Scientist: The target is large ribosomal subunit protein uL23 from Thermoprotei: MSVIRRFVLTEKALMLAEKENKITIIVDRSATKGVIKEQVEKLYGVKVEKVNTLITSRGEKKAIVKLAKENNAFDLLSRLGLL

The starting binder is a nanobody, numbered sequentially along its chain: DVQLVESGGGLVQAGGSLRLSCAASGFTFSSYMMYWGRQAPGKGREWVSGISRSGGGKAYASSVKGRFTISRDNAKNTLYLQMNNLKPEDTALYYCVKVEEDPDGVYPPGSVKRYWGQGTQVTVSS

Structure prediction before any mutation:
């Protein structure tokens, strides 16, 4: 069962994708950084450099996932049909 | 009814430039992120560039970064794509896209409602 619930494509998320090669996702509250990294790599065929998480004011867990330089965040989002 | 009308395409030699426009109507243009996409003959659709509601956030596919510039004029309800240093592989039907924005998230792949324009043809000769 995937811990990834949905992708965030707000203005700020798009800036992170362009400037820092990061995707922004909402994950299960219980998901750890290690599980998030593993699932993003396996499900989307990319290499993850770093995962940062936070709990939003609405109680959701947001993950900001930096992709390795050989992967492009916007190319990934486009391949997934999110753009 | 949402309407998106692209223009500015044409035949251009490699190394040349074109500026595409997308006239939008039937919705509050300034409230939506906008994208450019393209489709080459016999290929699937490819995302090219996106721009935030305000125009302050811009993003590009790796294949066009440094050559293409997206912009918008919210007062004129118009989206633009400046294309410089064009290459034969840029040959495609170019279309603009209105995408529903969700402040809390976006849908799984394949579930997003999008509106597409009819497109404007760009042909780059070598």
């Amino acid at each position: 069962m995937s811990v990834i619930r949905r992708f965030v494509l707000t203005e700020k998320a798009l800036m992170l994708a362009e400037k820092e090669n990061k995707i922004t996702i909402i994950v299960d509250r219980s998901a750890t950084k290690g599980v998030i990294k593993e699932q993003v790599e396996k499900l989307y065929g990319v290499k993850v450099e770093k995962v940062n998480t936070l709990i939003t004011s609405r109680g959701e867990k947001k993950a900001i996932v930096k992709l390795a330089k050989e992967n492009n965040a916007f190319d990934l989002l486009s391949r997934l049909g999110l753009l | 009814d949402v309407q998106l009308v692209e223009s500015g395409g044409g035949l251009v030699q490699a190394g040349g430039s074109l500026r595409l426009s997308c006239a939008a109507s039937g919705f509050t243009f300034s409230s939506y992120m906008m994208y450019w996409g393209r489709q080459a003959p016999g290929k699937g659709r490819e995302w090219v560039s996106g721009i935030s509601r305000s125009g302050g956030g811009k993003a590009y596919a790796s294949s066009v970064k440094g050559r293409f510039t997206i912009s918008r004029d919210n007062a004129k309800n118009t989206l633009y794509l400046q294309m410089n240093n064009l290459k034969p592989e840029d040959t495609a039907l170019y279309y603009c896209v209105k995408v529903e924005e969700d402040p809390d998230g976006v849908y799984p792949p394949g579930s997003v409602k999008r509106y597409w324009g009819q497109g404007t043809q760009v042909t780059v000769s070598s």

Where do they meet?

Colleague: The binder's CDR1, CDR2 and framework cover a largely helical patch that includes target Glu11, Leu14, Glu18 and Phe74. Its CDR3 reaches target Arg6, Arg58 and the tail from Leu80 to Leu83. Every structure and binding outcome here comes from computation rather than experiment.

Scientist: With the starting design as our reference, is G57L+K58Y+P109L bad news for binding?

Colleague: No, the prediction is neutral, and only an improvement replaces the reference. In CDR2, Leu57 rests against target Met15, which glycine only grazes, while position 58 stays peripheral. In CDR3, Leu109 keeps proline's contact with target Leu82 but loses Leu80. A small gain and loss may cancel.

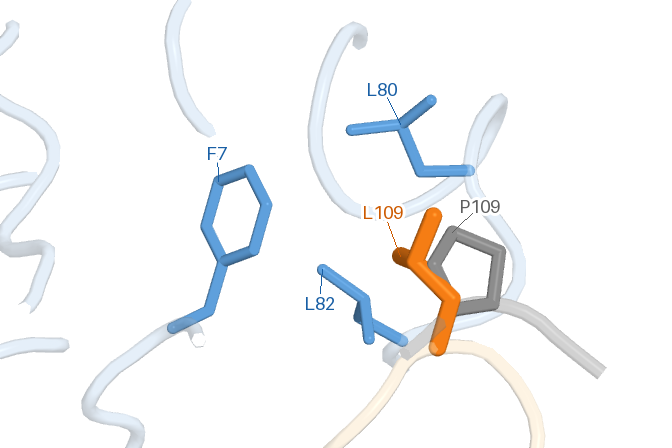
P109L beside target Phe7, Leu80 and Leu82, with the old side chain gray, the new one orange and target residues blue. Here and below, any dashes link polar atoms that lie close in one sampled model; the description keeps to bonds found in a majority of the models.

Scientist: Does R114K reduce the binder's hold on the target?

Colleague: No, the modelled hold is about the same. Arg114 in CDR3 hydrogen-bonds to the backbone of target Gly81, Leu82 and Leu83 and leans on Leu83. Lysine keeps only the bond to Leu83, suggesting that the fuller network adds little.

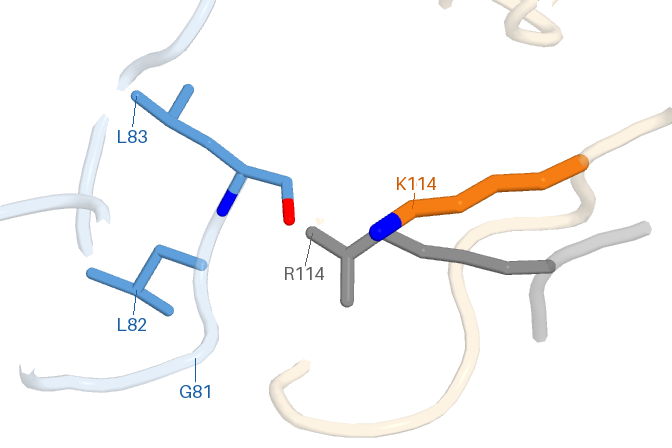
R114K beside target Gly81, Leu82 and Leu83.

Scientist: Would G56R be a step backward?

Colleague: More like standing still, by the prediction. Neither glycine nor arginine at this CDR2 position makes a lasting contact with the target, so the added charge has no partner there.

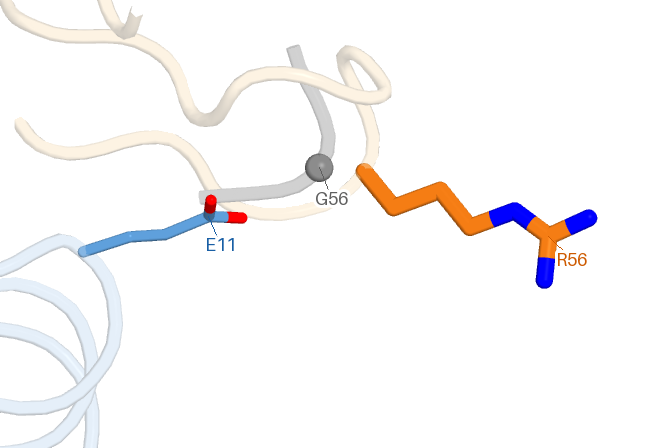
G56R with target Glu11.

Scientist: Is the A59R mutant worth pursuing?

Colleague: No, it is predicted to bind worse. Ala59 in CDR2 sits against target Glu18 and Phe74. Arginine might seem a good partner for that glutamate, but the mutant cannot be placed reliably on the target. A long, charged side chain probably doesn't fit where a methyl group does.

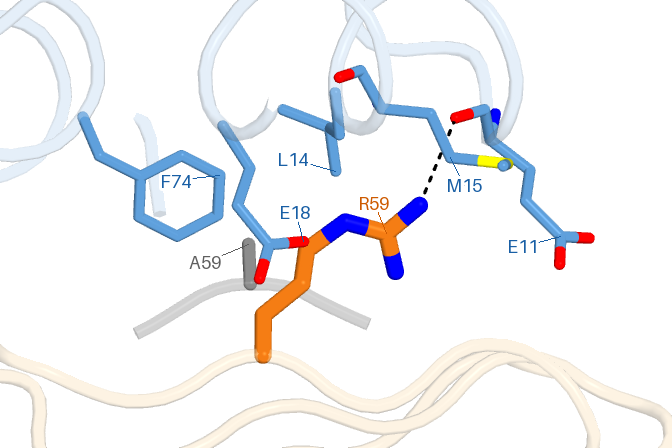
A59R with target Leu14, Glu18 and Phe74.

Scientist: Is G57V+P103D bad news?

Colleague: No, computed binding is essentially unchanged. Binder Val57 settles against target Met15, as leucine does, again without evident benefit. Position 103 in CDR3 has no regular target contact as proline or aspartate.

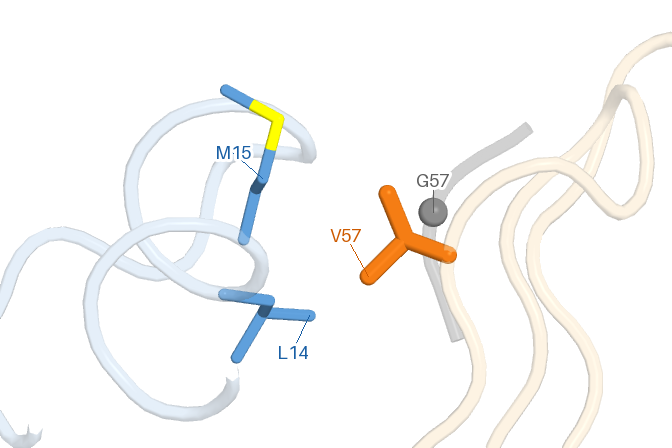
G57V beside target Leu14 and Met15.

Scientist: Does G56L loosen the hold?

Colleague: No, the predicted hold is unaffected. Leucine, like glycine and arginine, finds nothing lasting to touch from this spot in CDR2. Elsewhere, binder Pro109 picks up target Phe7, with no apparent payoff.

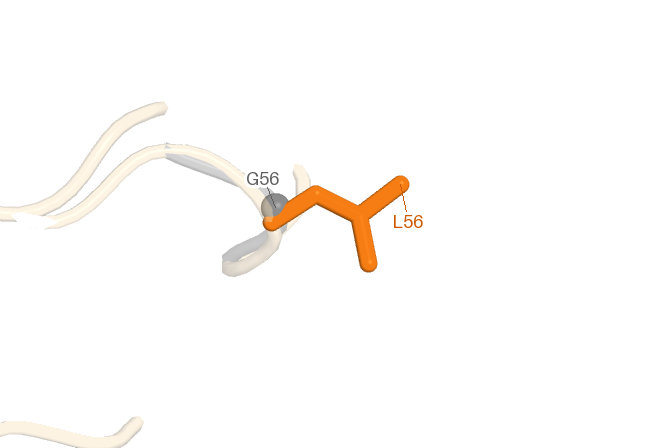
G56L, with the old binder laid onto the new pose and no target residue near enough to draw.

Scientist: Would G57N+A59V+R114I be a step backward?

Colleague: Yes, modelled binding worsens. The original residues meet target Met15, Glu18, Phe74 and the tail, but the mutant has no trustworthy placement from which to read new contacts. Crowding at binder position 59 would agree with A59R, though three simultaneous mutations leave the cause open.

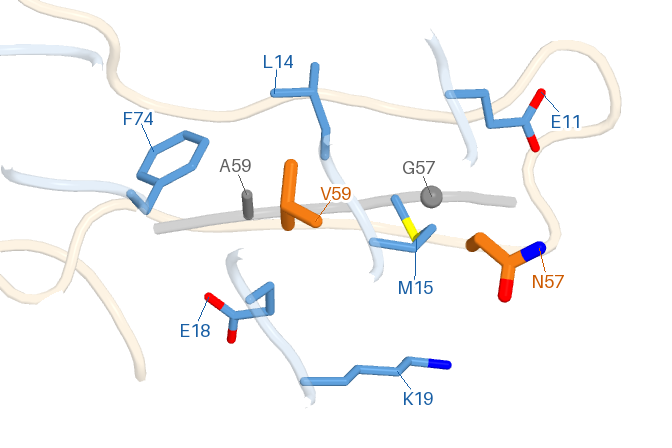
A59V and G57N with target Leu14, Met15, Glu18 and Phe74.

Scientist: Is S52T+P108V worth pursuing?

Colleague: Yes, it is predicted to bind far better and becomes the reference. In CDR2, Ser52 touches and hydrogen-bonds to target Glu11. Threonine gives up the bond but, with its extra methyl group, lies against both Glu11 and Met15. In CDR3, Val108 brushes target Arg5, Arg6 and Leu82, where proline has no lasting contact, and binder Pro109 gains target Phe7. Closer packing and a less constrained loop could both help, so neither mutation gets sole credit.

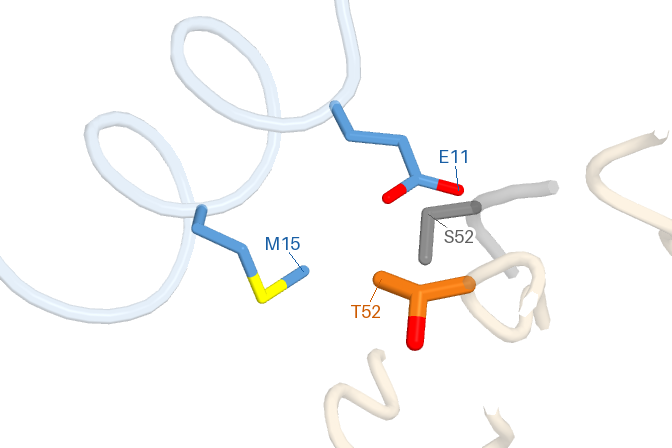
S52T beside target Glu11 and Met15.

Scientist: On that new reference, is M33K bad news?

Colleague: Yes, predicted binding suffers. Met33 in CDR1 lies against target Glu11 and Leu14. Lysine keeps Leu14 and hydrogen-bonds to the backbone of target Leu9, but doesn't pair with Glu11. Binder Arg53 also loses its salt bridge to that glutamate, and binder Arg114 stops leaning on target Leu83. A charge beside this hydrophobic surface may disturb more than the new bond repays.

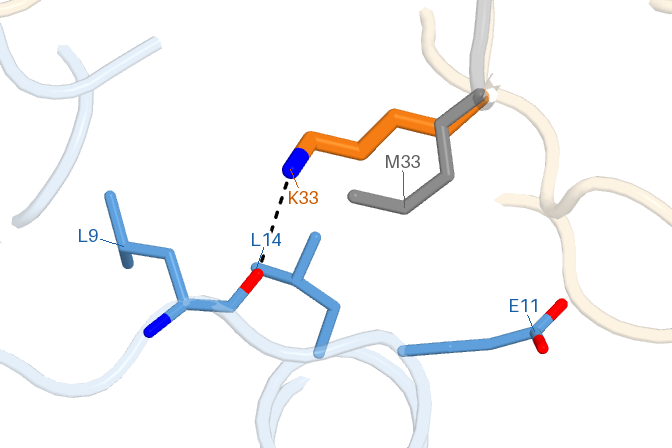
M33K beside target Leu9, Glu11 and Leu14.

Scientist: Does D104Y reduce the hold?

Colleague: No, the computed hold stays about level. Asp104 in CDR3 forms a salt bridge with target Arg58. Tyrosine instead rests on and hydrogen-bonds to that arginine, while its backbone bonds to target Arg6. The loop trades contacts too: binder Glu101 and Val106 gain hydrogen bonds to the target backbone as Gly105 and Tyr107 lose theirs. It looks like an even exchange.

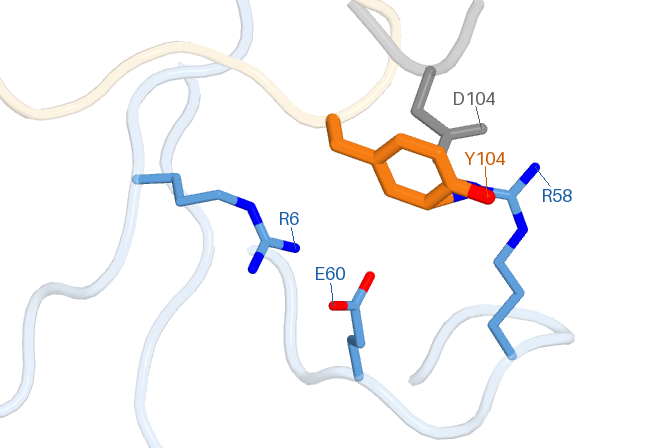
D104Y with target Arg6, Arg58 and Glu60.

Scientist: Would R53L+D104S be a step backward?

Colleague: Yes, a large one in the prediction. Arg53 in CDR2 holds target Glu11 through a salt bridge, a backbone hydrogen bond and packing, whereas leucine hardly reaches it. Binder Ser104 only skims target Thr10 and Arg58, so a second salt bridge goes. Since position 104 tolerates losing its charge to tyrosine, I suspect Arg53 matters more, although tyrosine supplies replacement contacts that serine doesn't.

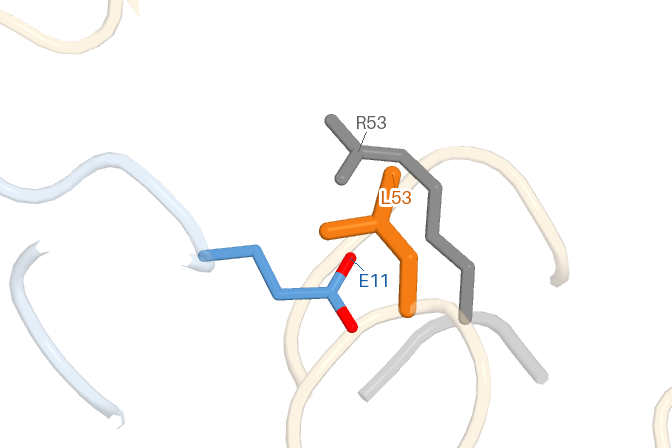
R53L beside target Glu11.

Scientist: Is G105D+V106S+P109A worth pursuing?

Colleague: No, it is expected to bind worse. In the reference CDR3, Gly105 makes a backbone-to-backbone hydrogen bond with target Leu9, Val106 rests on target Arg6, and Pro109 covers target Phe7 and Leu82. All three replacements make only glancing contacts. The loop seems to lose its close fit, but I can't single out one mutation.

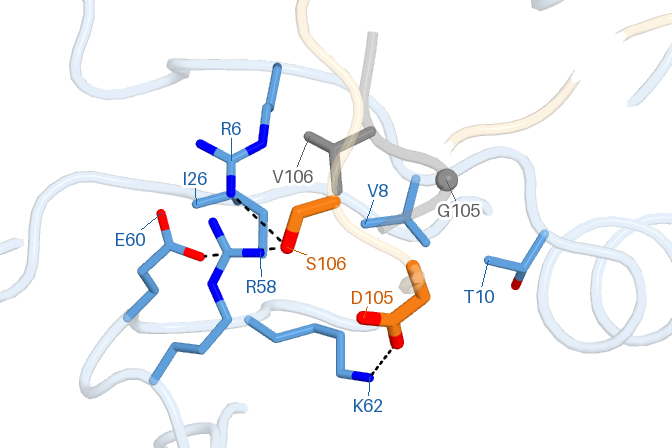
V106S and G105D with target Arg6, Val8, Thr10, Arg58 and Lys62.

Scientist: Is R114I on its own bad news?

Colleague: No, good news: predicted binding rises, and R114I joins the reference. Isoleucine drops arginine's hydrogen bonds to the target's tail but stays against Leu83, a natural partner for a hydrophobic side chain. The pose shifts as well. Binder Met33, Trp47 and Ala59 gain contacts with target Thr10, Ser78 and Leu14, respectively, while binder Tyr35, Thr52 and Gly105 lose theirs with target Leu83, Met15 and Leu9. The benefit may come from that resettling. It also points toward G57N or A59V as the trouble in the earlier triple mutant.

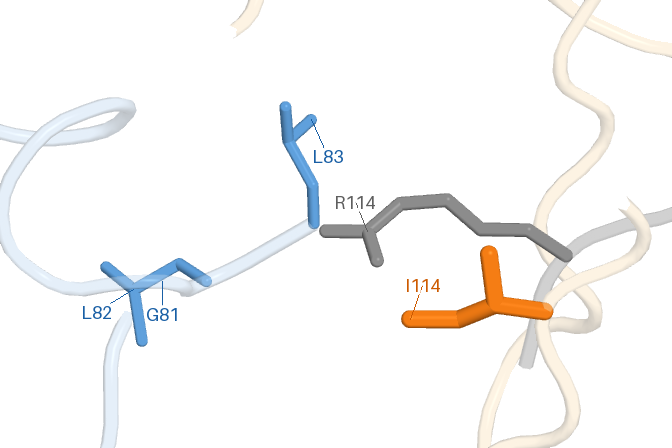
R114I beside target Gly81, Leu82 and Leu83.

Scientist: Does G57D+G105N+I114T weaken the hold?

Colleague: Yes, the modelled hold is reduced. Binder Asp57 gains packing with target Met15 and a salt bridge to Lys19, and binder Asn105 grazes target Leu9. But binder Thr114 keeps little of isoleucine's contact with target Leu83, and binder Met33 leaves target Leu14. Those hydrophobic losses may outweigh the gains, even with binder Trp47 and Pro109 finding new contacts on the tail.

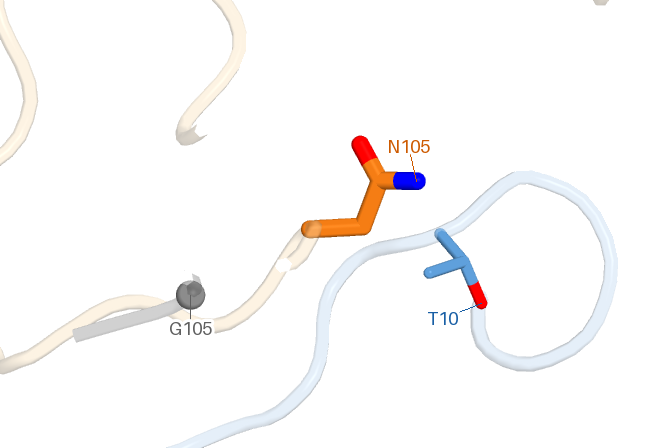
G105N near target Thr10, with the old binder laid onto the new pose.

Scientist: Would G50Y+D104E be a step backward?

Colleague: Yes, computed binding worsens sharply. Gly50 in CDR2 just reaches target Leu14 and Phe74, and binder Asp104 now only brushes target Arg58. The mutant has no dependable pose, so contacts can't explain the drop. My inference is that a tyrosine ring has no room at position 50, since aspartate to glutamate is the milder change.

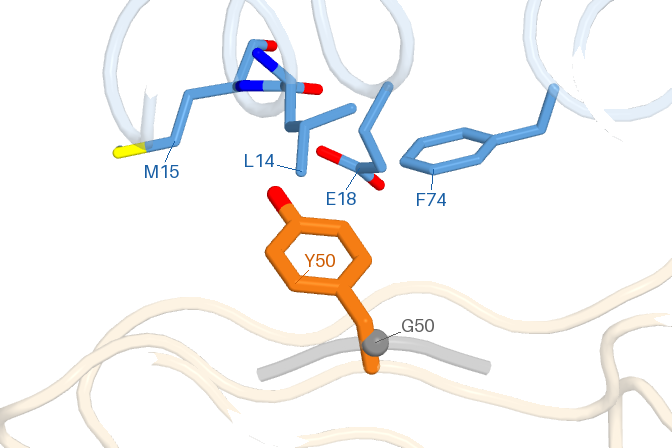
G50Y with target Leu14, Met15, Glu18 and Phe74.

Scientist: Is E101M+D104Y+V106E worth pursuing?

Colleague: Yes, it is predicted to bind better, and all three mutations enter the reference. These CDR3 positions have little or no target contact beforehand. Now Met101 lies on target Leu9 and Tyr104 on target Arg58. Glu106 forms salt bridges with target Arg6 and Arg58 and rests against Val8 and Ile26, and the two arginines presumably offset the nearby negative charge of target Glu60. Binder Tyr107 also gains a backbone hydrogen bond with target Phe7 and, along with binder Trp47, closes on Leu9. D104Y alone is neutral on an earlier reference, so the other two mutations, or the combination, may be responsible.

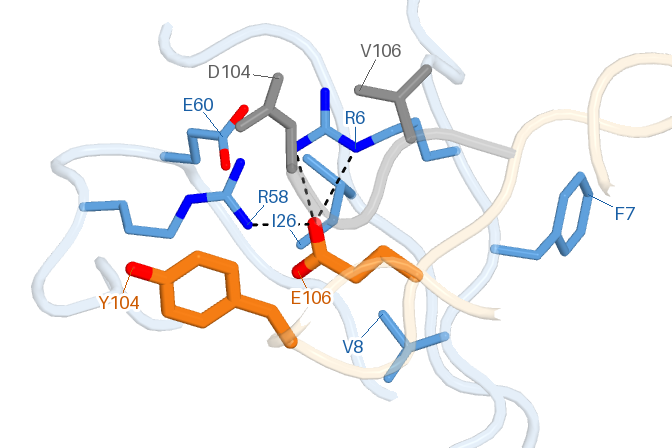
V106E and D104Y with target Arg6, Val8, Ile26, Arg58 and Glu60, the old binder laid onto the new pose.

Scientist: Is Y104D+Y107E bad news?

Colleague: Yes, predicted binding suffers badly. Binder Asp104 loses tyrosine's contact with target Arg58. Binder Tyr107 pairs with the backbone of target Phe7 and covers Phe7, Leu9 and Gly81, whereas glutamate ends up against Arg58, near the like-charged Glu60. Binder Glu106 loses both salt bridges too. Removing the rings and adding acids appears to unseat the loop, despite the target's arginines.

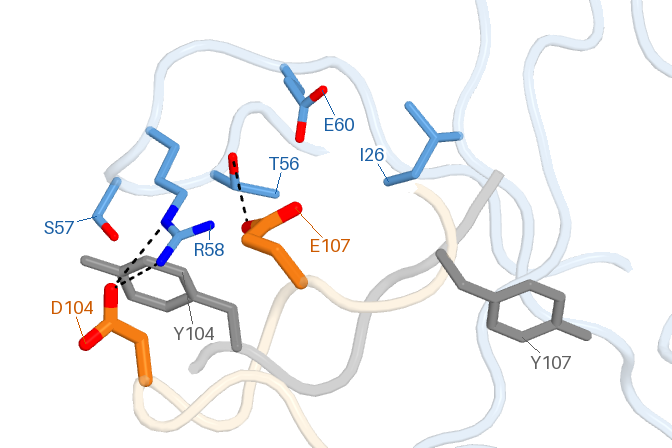
Y107E and Y104D with target Ile26, Arg58 and Glu60, the old binder laid onto the new pose.

Scientist: Does Y107I reduce the hold?

Colleague: Yes, the computed hold is greatly reduced. Isoleucine keeps target Leu9 but loses Phe7 and Gly81, along with the backbone bond, and binder Trp47 comes off Leu9. Hydrophobicity alone seems insufficient here. The broad ring probably spans a surface that a shorter, branched side chain cannot.

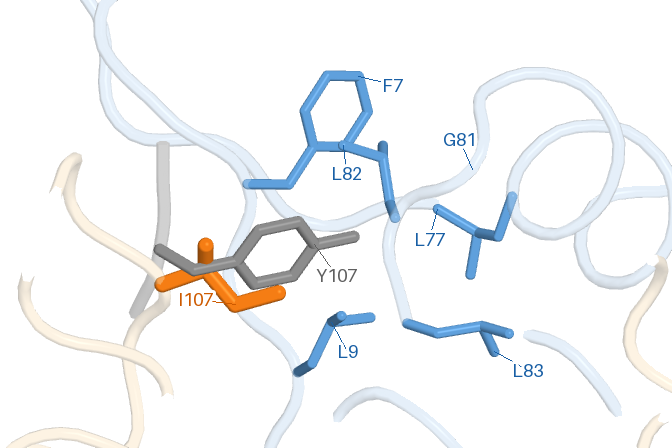
Y107I with target Phe7, Leu9, Leu77 and Gly81.

Scientist: Would M33Q+Y35L+Y107I be a step backward?

Colleague: Yes, modelled binding worsens. In CDR1, Gln33 trades packing with target Thr10 and Leu14 for hydrogen bonds to the backbone of Leu9 and Glu11. Binder position 35 stays marginal, grazing target Phe74 instead of Leu9 and Leu14. Binder Ile107 again lacks the ring's packing with target Phe7 and Gly81, but keeps the backbone bond. That may be why the loss is smaller than with Y107I alone.

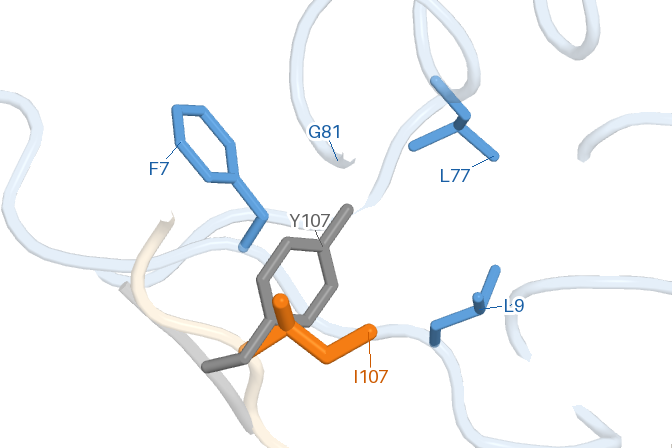
Y107I in the triple mutant, with target Phe7, Leu9, Leu77 and Gly81.

Scientist: Which design comes out best overall?

Colleague: The one carrying S52T+E101M+D104Y+V106E+P108V+R114I. It is predicted to bind far better than the start, with a confidently modelled interface. Its sequence is: DVQLVESGGGLVQAGGSLRLSCAASGFTFSSYMMYWGRQAPGKGREWVSGITRSGGGKAYASSVKGRFTISRDNAKNTLYLQMNNLKPEDTALYYCVKVEMDPYGEYVPGSVKIYWGQGTQVTVSS

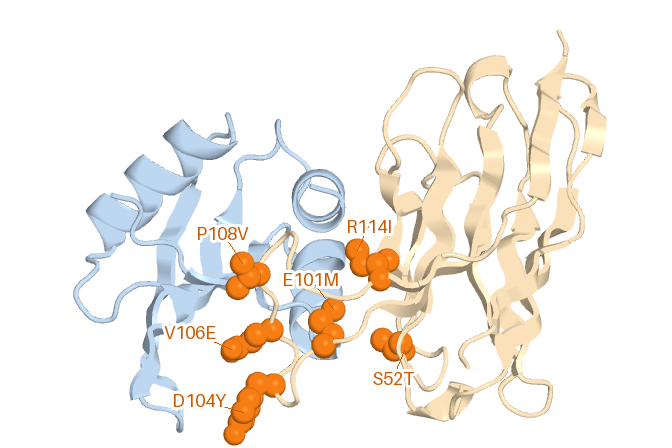
The final complex, with the target pale blue, the binder pale orange and side chains that differ from the start as orange spheres.

Scientist: So what does this target want from a binder?

Colleague: The predictions favor a CDR3 that pairs its backbone with target Phe7 and Leu9, through binder Tyr107 and Gly105. The aromatic ring at 107 has the clearest support. Around it, they favor the combination of Glu106 between target Arg6 and Arg58, Met101 on target Leu9 and Tyr104 on Arg58. Isoleucine is preferred to arginine at binder position 114, though it has no steady target contact in the final model, where framework Arg45, Trp47 and Trp116 cover target Leu82.

On the helical patch, they favor binder Arg53 paired with target Glu11, an uncharged Met33 against target Leu14, and Thr52, whose benefit is seen only together with Val108. Framework Trp47, Ser62 and Lys65 meet target Phe74, Asp75 and Glu18, respectively, though no mutant tests them.

They argue against bulk at binder position 59 and probably 50, lysine at 33, and replacing the ring at 107. Larger side chains at binder positions 56 and 57 bring no predicted gain in any mutant tried.